# Fitting a nanobody to a helix and strand surface of a universal stress protein

A surface that mixes charged, polar and aliphatic groups poses a difficult chemical problem: a binder must cover the nonpolar patches while compensating each polar group that it strips of water. The site considered here, on a nucleotide-binding universal stress protein of the UspA family from Pseudomonadota, is of this kind. Its helices present carboxylates, amides, a leucine and an arginine, and a neighbouring strand offers backbone groups for hydrogen bonding.

Target sequence: MHTVLVPFDGSASAKRAIQYLIDFSKDFTQLKVHVLNVQTEPVIYGEYVTPDLLDQLHAGALQHAAEVNAEAAAMLGAANIAHETHVATGIVAAEIGRAVTDYGCSAVVMGTRGMGSLKNLVLGSVATQVVHEVAVPVTLVK

Starting nanobody (VHH) sequence: QVQLVESGGGLVQAEGSLRLSCLVSGDVSSLLVIGWYRQAPGKQREFVARIIGDRNLKYADSVRGRFTISKDNSKKTLYLQMGSLQPEDTAVYYCRLFASDTYWGQGTQVTVSS

Here is the predicted structure of the unmutated complex.
Amino acid sequence: MHTVLVPFDGSASAKRAIQYLIDFSKDFTQLKVHVLNVQTEPVIYGEYVTPDLLDQLHAGALQHAAEVNAEAAAMLGAANIAHETHVATGIVAAEIGRAVTDYGCSAVVMGTRGMGSLKNLVLGSVATQVVHEVAVPVTLVK
Amino acid sequence: QVQLVESGGGLVQAEGSLRLSCLVSGDVSSLLVIGWYRQAPGKQREFVARIIGDRNLKYADSVRGRFTISKDNSKKTLYLQMGSLQPEDTAVYYCRLFASDTYWGQGTQVTVSS
Repeated sequence: MHTVLVPFDGSASAKRAIQYLIDFSKDFTQLKVHVLNVQTEPVIYGEYVTPDLLDQLHAGALQHAAEVNAEAAAMLGAANIAHETHVATGIVAAEIGRAVTDYGCSAVVMGTRGMGSLKNLVLGSVATQVVHEVAVPVTLVK
Repeated sequence: QVQLVESGGGLVQAEGSLRLSCLVSGDVSSLLVIGWYRQAPGKQREFVARIIGDRNLKYADSVRGRFTISKDNSKKTLYLQMGSLQPEDTAVYYCRLFASDTYWGQGTQVTVSS
């Protein structure tokens, strides 16, 4: 596992996924981590929405995503793990699958926290879709 | 304080190519929503192309297939590769950054002769 994608939303479970990789890296010397935050497209109604307003809303959401990713980057940097951070807009599972391909990731590591309203499910809706859509190993971290 | 400086404009024959650059300087960590606009003489400024995030690319119908937008976040530079240029592409081209505020460059002239 040399290049790993980590979907990251700043949650405690996402941070545990980062820590898992830090602990795992002690046994390996060539780990590259891609941290991805996906913002869903804004749902905006009405005749008063202009392309400029949509662009401003995207800029705000993506700036927030970048700030969230900085938390993961700080953890990985303190552990001296090579990493890059990425922001995207779109459908979360689809953007994760695209990122695996685009960044050449050999695995996905992600948290399971916030598995929607179904407390006892091992896989939330995003995790289920990711397992279905990607052709690389997926590790779920509790 | 954020500044946008366009370059790469000039005079080119029809069917020719140009590559525009926009250097962003100042207190900006990354180019999250950034794009190109143009204004032909006597016309209103119009959208040309935009990048949203890392890979969401949008183009005006009039330039789709002929122009390619790209960026380099490490150099804080936005690019526009313009091919198959026509006289109607003649305009001042502006870089626009959406951040905490909205910023415009001063523009670079592109003139396409027939």

All structures and outcomes described here are computed predictions, with no measurement behind them. Residues are numbered sequentially along each chain, without an antibody numbering scheme. Each design is made from the incumbent, the best sequence so far, and compared with it.

## CDR2 and the target strand

The first design puts asparagine in place of Asp54, a CDR2 residue that only grazes the target's His86, Val87 and Tyr103. It underperforms the incumbent in silico, and no reliable binding pose emerges. Because the two side chains are nearly the same shape, the charge or hydrogen-bonding pattern of the carboxylate probably matters, although such faint contacts do not show how.

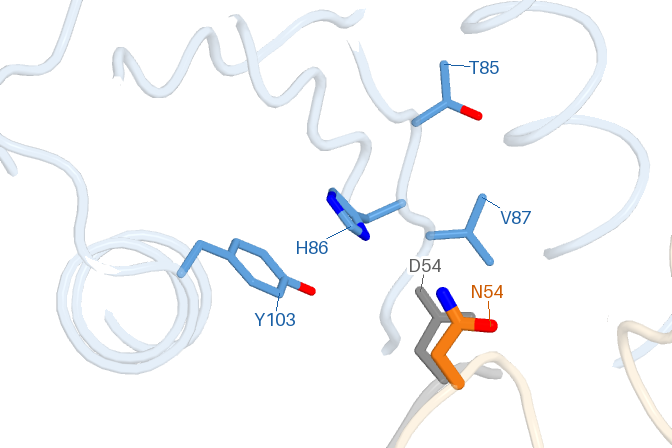
Asparagine (orange) in place of Asp54 (gray), with target residues Thr85, His86, Val87 and Tyr103 in blue. Only one of the repeated predictions is pictured each time, with dashes for its possible hydrogen bonds; a bond that most other predictions lack is treated as absent in the text.

The next combines glutamine in place of Gly53 with histidine in place of Arg55. The glycine brushes target Leu62, while the arginine forms a salt bridge with target Asp102 and lies against the like-charged target Arg98. This pair also underperforms, and the nanobody cannot be placed with confidence. Crowding at position 53 or loss of the salt bridge could be responsible, but the two cannot be separated.

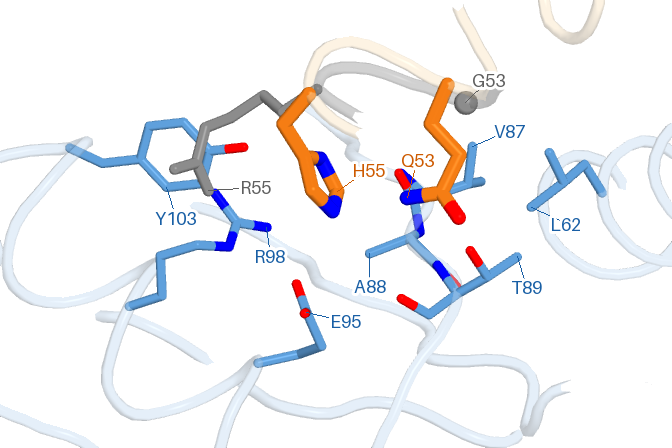
Glutamine in place of Gly53 and histidine in place of Arg55, overlaid on the incumbent's pose, with target residues including Leu62, Glu95 and Arg98.

Threonine in place of Ile52 alters a side chain that rests on target His58. The design is about level with the incumbent and is not retained. Threonine keeps the His58 contact, and binder Asp54 gains packing and a hydrogen bond with target His86, as well as a backbone hydrogen bond with target Val87. These gains may offset the smaller nonpolar surface.

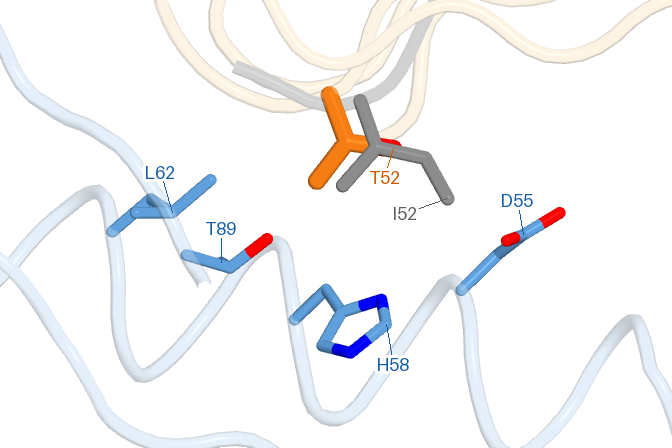
Threonine in place of Ile52, with target Asp55, His58, Leu62 and Thr89.

## The loops over the target helix

Isoleucine in place of Ser30, which has no stable target contact, is paired with glutamine in place of Phe98, which lies against target Asp55 and Gln56. In silico the design neither gains nor loses appreciably, so the incumbent stands. Ile30 skims target Ala66, Gln98 keeps both of the ring's partners, and binder Arg96 gains a salt bridge with target Asp55. An aromatic ring thus appears dispensable, at least alongside Ile30.

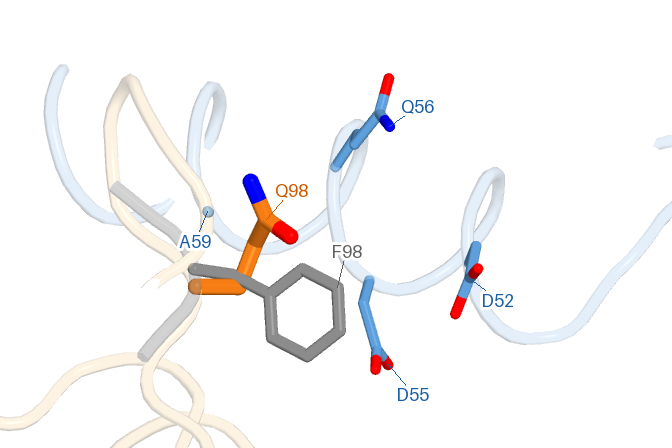
Glutamine in place of Phe98, with target Asp52, Asp55, Gln56 and Ala59.

Tyrosine in place of Phe98 adds a hydroxyl to the same ring over target Asp55 and Gln56. The mutation underperforms, yielding no dependable pose. The longer side chain may lack room, or its hydroxyl may be buried without a suitable partner.

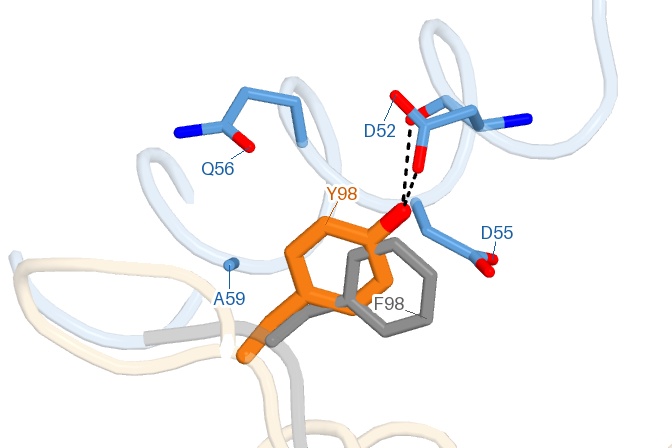
Tyrosine in place of Phe98, with target Asp52, Asp55, Gln56 and Ala59.

Back in CDR2, tyrosine in place of Gly53 changes the residue that lightly touches target Leu62. Here too the design underperforms in silico, and its binding mode is uncertain. Taken with the earlier glutamine, this suggests that the position needs either the small size of glycine or its backbone freedom.

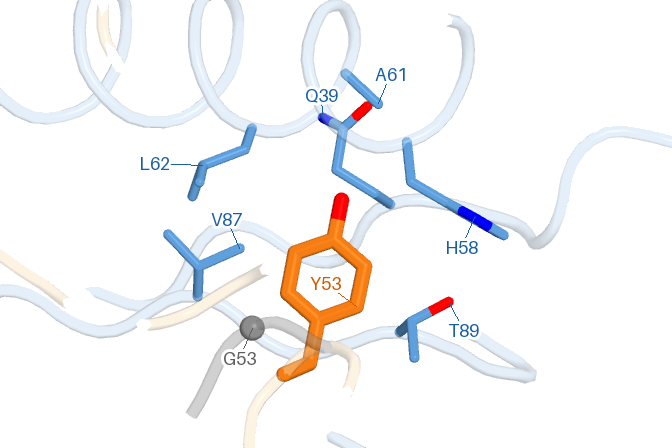
Tyrosine in place of Gly53, with target residues including His58, Leu62, Val87 and Thr89.

Another design carries aspartate in place of Val33 and serine in place of Thr102. The CDR1 valine sits against target Asp55, His58 and Ala59, and the CDR3 threonine hydrogen-bonds to target Gln56. The incumbent outperforms this combination, for which no convincing complex is predicted. Burying a carboxylate beside target Asp55 is a plausible cost, though the serine may contribute.

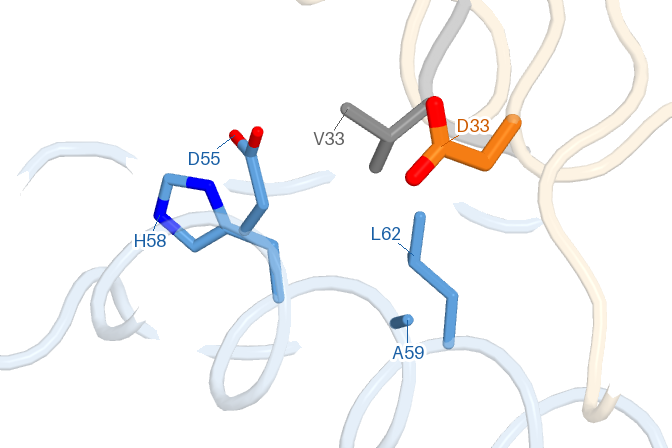
Aspartate in place of Val33, with target Asp55, His58, Ala59 and Leu62.

## Around the target's Arg98

Alanine in place of Leu32 comes together with tyrosine in place of Arg55. The CDR1 leucine covers target Leu62 and Gln63, while the arginine contacts target Arg98 and Asp102. The result underperforms in silico and has no well-defined pose. Shortening the leucine probably sacrifices nonpolar packing, but the bulky tyrosine could equally fit poorly.

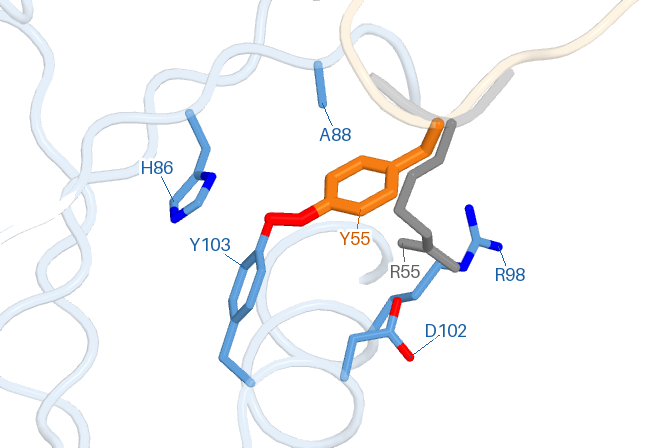
Tyrosine in place of Arg55, with target His86, Ala88, Arg98, Asp102 and Tyr103.

Asparagine in place of Arg55, as a single mutation, removes the charge that pairs with target Asp102 and sits close to target Arg98. This design outperforms the starting sequence in silico and becomes the incumbent. Asn55 still rests against target Arg98, and binder Asp54 gains a backbone-to-backbone hydrogen bond with target Val87. A short, neutral amide seems to relieve repulsion and let the loop settle against the strand, outweighing the lost salt bridge. Histidine and tyrosine should also reduce the repulsion, but both are larger and each appears only with a second mutation.

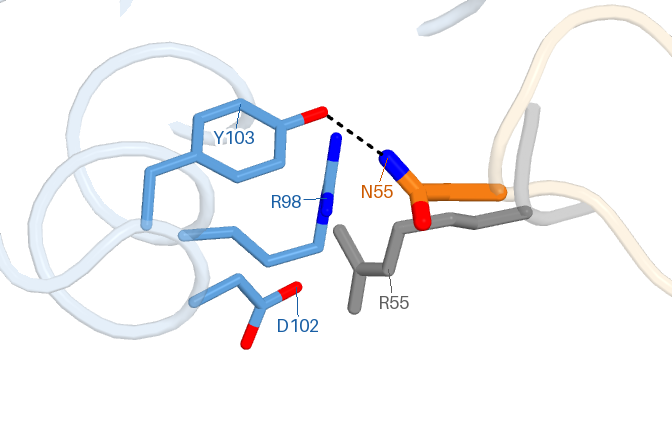
Asparagine in place of Arg55, with target Arg98, Asp102 and Tyr103.

## The helix aspartates and the interface margins

With Asn55 carried forward, valine in place of Ile34 trims a CDR1 residue that makes no lasting target contact. Performance is essentially unchanged, and isoleucine stays. Valine does not engage the target either, so the missing carbon presumably matters little to the interface.

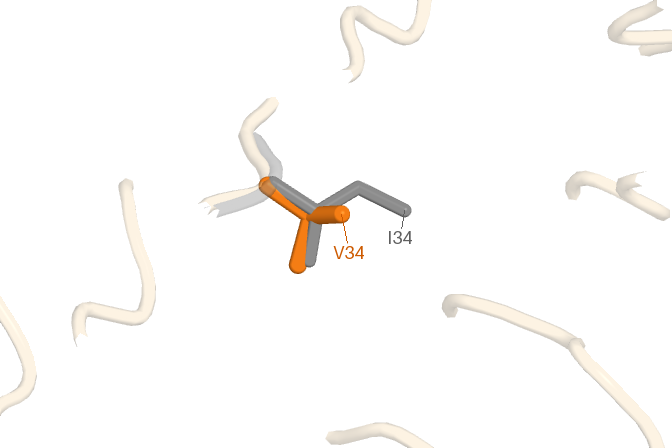
Valine in place of Ile34, with no target residue near enough to draw.

Lysine in place of Arg96 exchanges the CDR3 cation that forms a salt bridge with target Asp52. The design roughly matches the incumbent without displacing it. Lysine makes the same bridge, which suggests that positive charge matters more here than the shape of the guanidinium group.

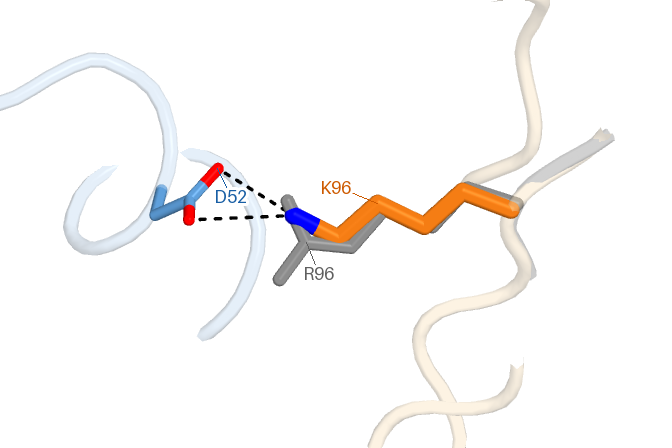
Lysine in place of Arg96, with target Asp52.

Serine in place of Asp101 removes a CDR3 charge that has no persistent partner on the target. It underperforms in silico, leaving the pose unresolved. The contacts do not explain this, although an effect on loop conformation or overall charge is possible.

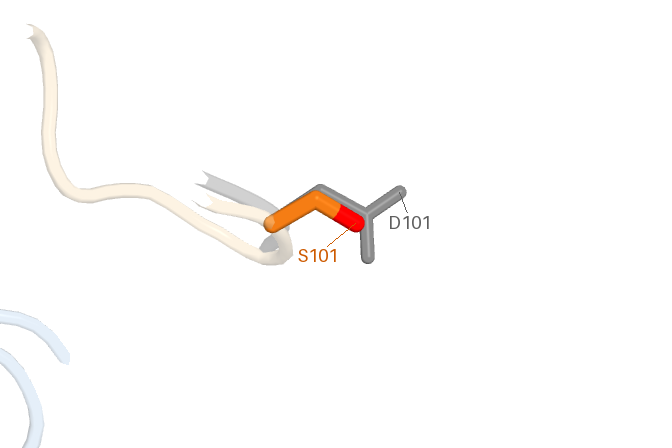
Serine in place of Asp101, overlaid on the incumbent's pose, with no target residue near enough to draw.

Leucine in place of Phe98 changes a side chain that now lies across target Asp52, Asp55 and Gln56. The incumbent outperforms this design, which finds no trustworthy pose. Since glutamine is tolerated in an earlier pairing, hydrophobicity alone is unlikely to govern the position. The flat ends of phenylalanine and glutamine may fit the helix better than a branched aliphatic group, provided they reach less far than tyrosine.

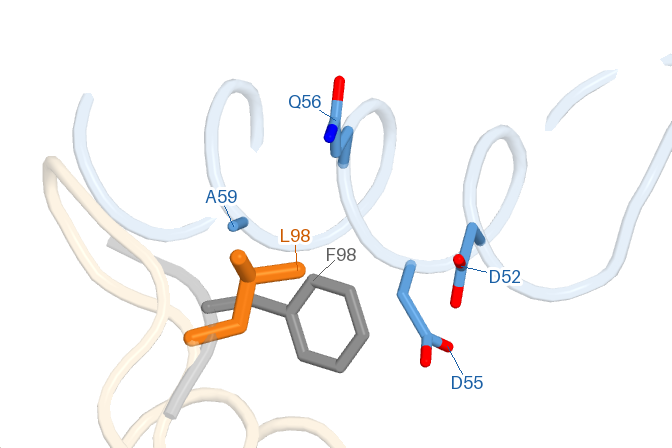
Leucine in place of Phe98, with target Asp52, Asp55, Gln56 and Ala59.

Lysine in place of Arg50 is combined with aspartate in place of Ser100. The CDR2 arginine packs against target Asp55 and forms a salt bridge with it, whereas the CDR3 serine has no regular target contact. In silico the pair outperforms the incumbent by a wide margin, and both mutations are carried forward. Lys50 keeps the packing and the bridge, and Asp100 makes no stable contact, so the contacts at these positions do not account for the gain. Lysine may fit the carboxylate better, or aspartate may favor a useful CDR3 conformation, but neither can be credited alone.

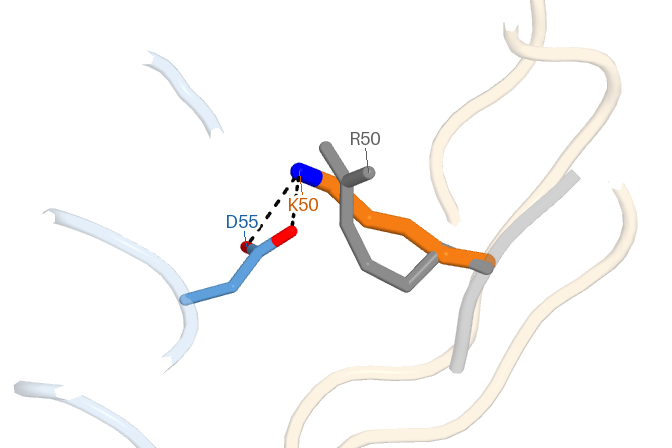
Lysine in place of Arg50, with target Asp55.

Histidine in place of Arg96 and proline in place of Phe98 alter both the salt bridge to target Asp52 and the packing over target Asp52, Asp55 and Gln56. The design greatly underperforms the new incumbent. His96 has no sustained contact with the target, and Pro98 reaches only target Asp55. A shorter, mostly neutral histidine is probably a poor partner for the carboxylate, while proline covers less surface and may distort the loop. Their separate contributions are unknown.

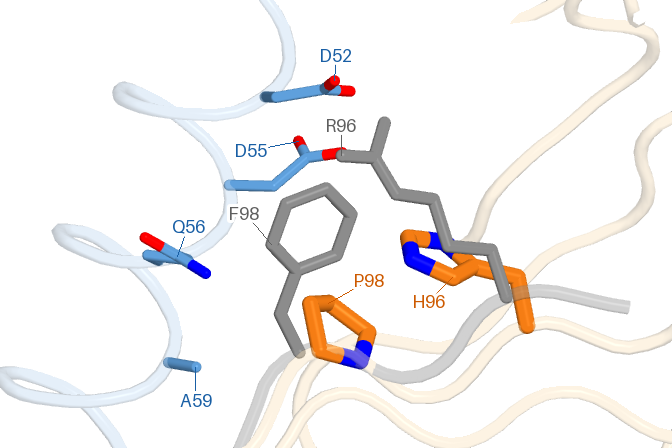
Histidine in place of Arg96 and proline in place of Phe98, with target Asp52, Asp55, Gln56 and Ala59.

Serine in place of Asp101 then recurs, now alongside Lys50 and Asp100, with Asp101 still lacking a steady target partner. This time the design is on a par with the incumbent in silico, and it is not adopted. Ser101 just reaches target Gln56. The neighbouring Asp100 may now supply the negative charge that is lost, or the improved interface may simply be more tolerant.

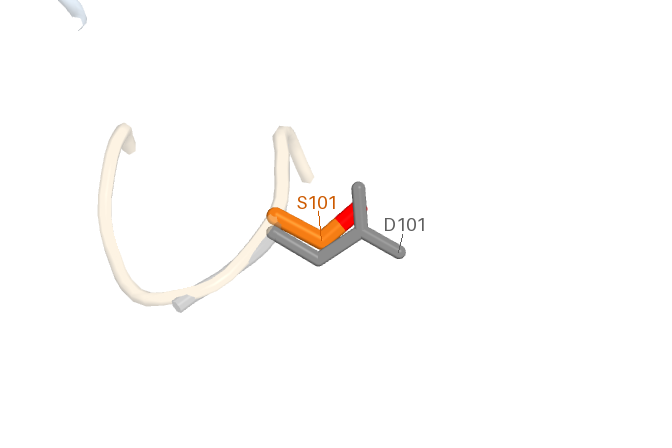
Serine in place of Asp101, with no target residue within drawing range.

## The interface as a whole

The best design overall carries lysine in place of Arg50, asparagine in place of Arg55 and aspartate in place of Ser100. It far outperforms the starting nanobody in silico, although its interface is predicted with only moderate confidence.

Final sequence: QVQLVESGGGLVQAEGSLRLSCLVSGDVSSLLVIGWYRQAPGKQREFVAKIIGDNNLKYADSVRGRFTISKDNSKKTLYLQMGSLQPEDTAVYYCRLFADDTYWGQGTQVTVSS

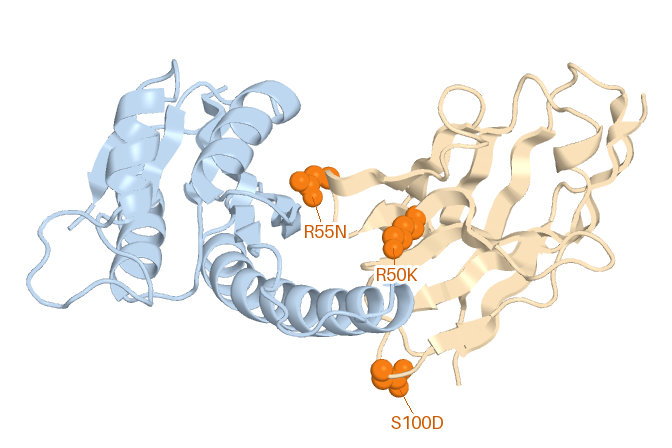
The whole final complex, with the target in pale blue, the binder in pale orange and the side chains that differ from the start as orange spheres.

Along the helix, the predictions favor a cation for each target aspartate: binder Lys50 for target Asp55, and arginine or lysine at binder position 96 for target Asp52. Nonpolar packing surrounds these bridges. Binder Leu32 covers target Leu62 and Gln63, Val33 meets target Asp55, His58 and Ala59, and Ile52 rests on target His58, where threonine also serves. Binder Phe98 spans target Asp52, Asp55 and Gln56, with glutamine a possible substitute, while binder Thr102 and the backbone of Ala99 hydrogen-bond to target Gln56.

At the strand, they favor a compact, polar CDR2 with glycine at position 53. In the final model, binder Asp54 pairs with the backbone of target Val87. Binder Asn55 packs against target Ala88 and hydrogen-bonds to target Glu95 and the Thr89 backbone, and binder Asn56 also bonds to that threonine. Away from direct contact, an aspartate at binder position 100 or 101 appears worth keeping.

The predictions disfavor arginine at binder position 55 beside target Arg98, bulk at 53, asparagine at 54, and tyrosine or leucine at 98. On the weaker evidence of paired mutations, they also argue against a carboxylate at 33, a truncated side chain at 32, and giving up the cation at 96 together with the packing at 98.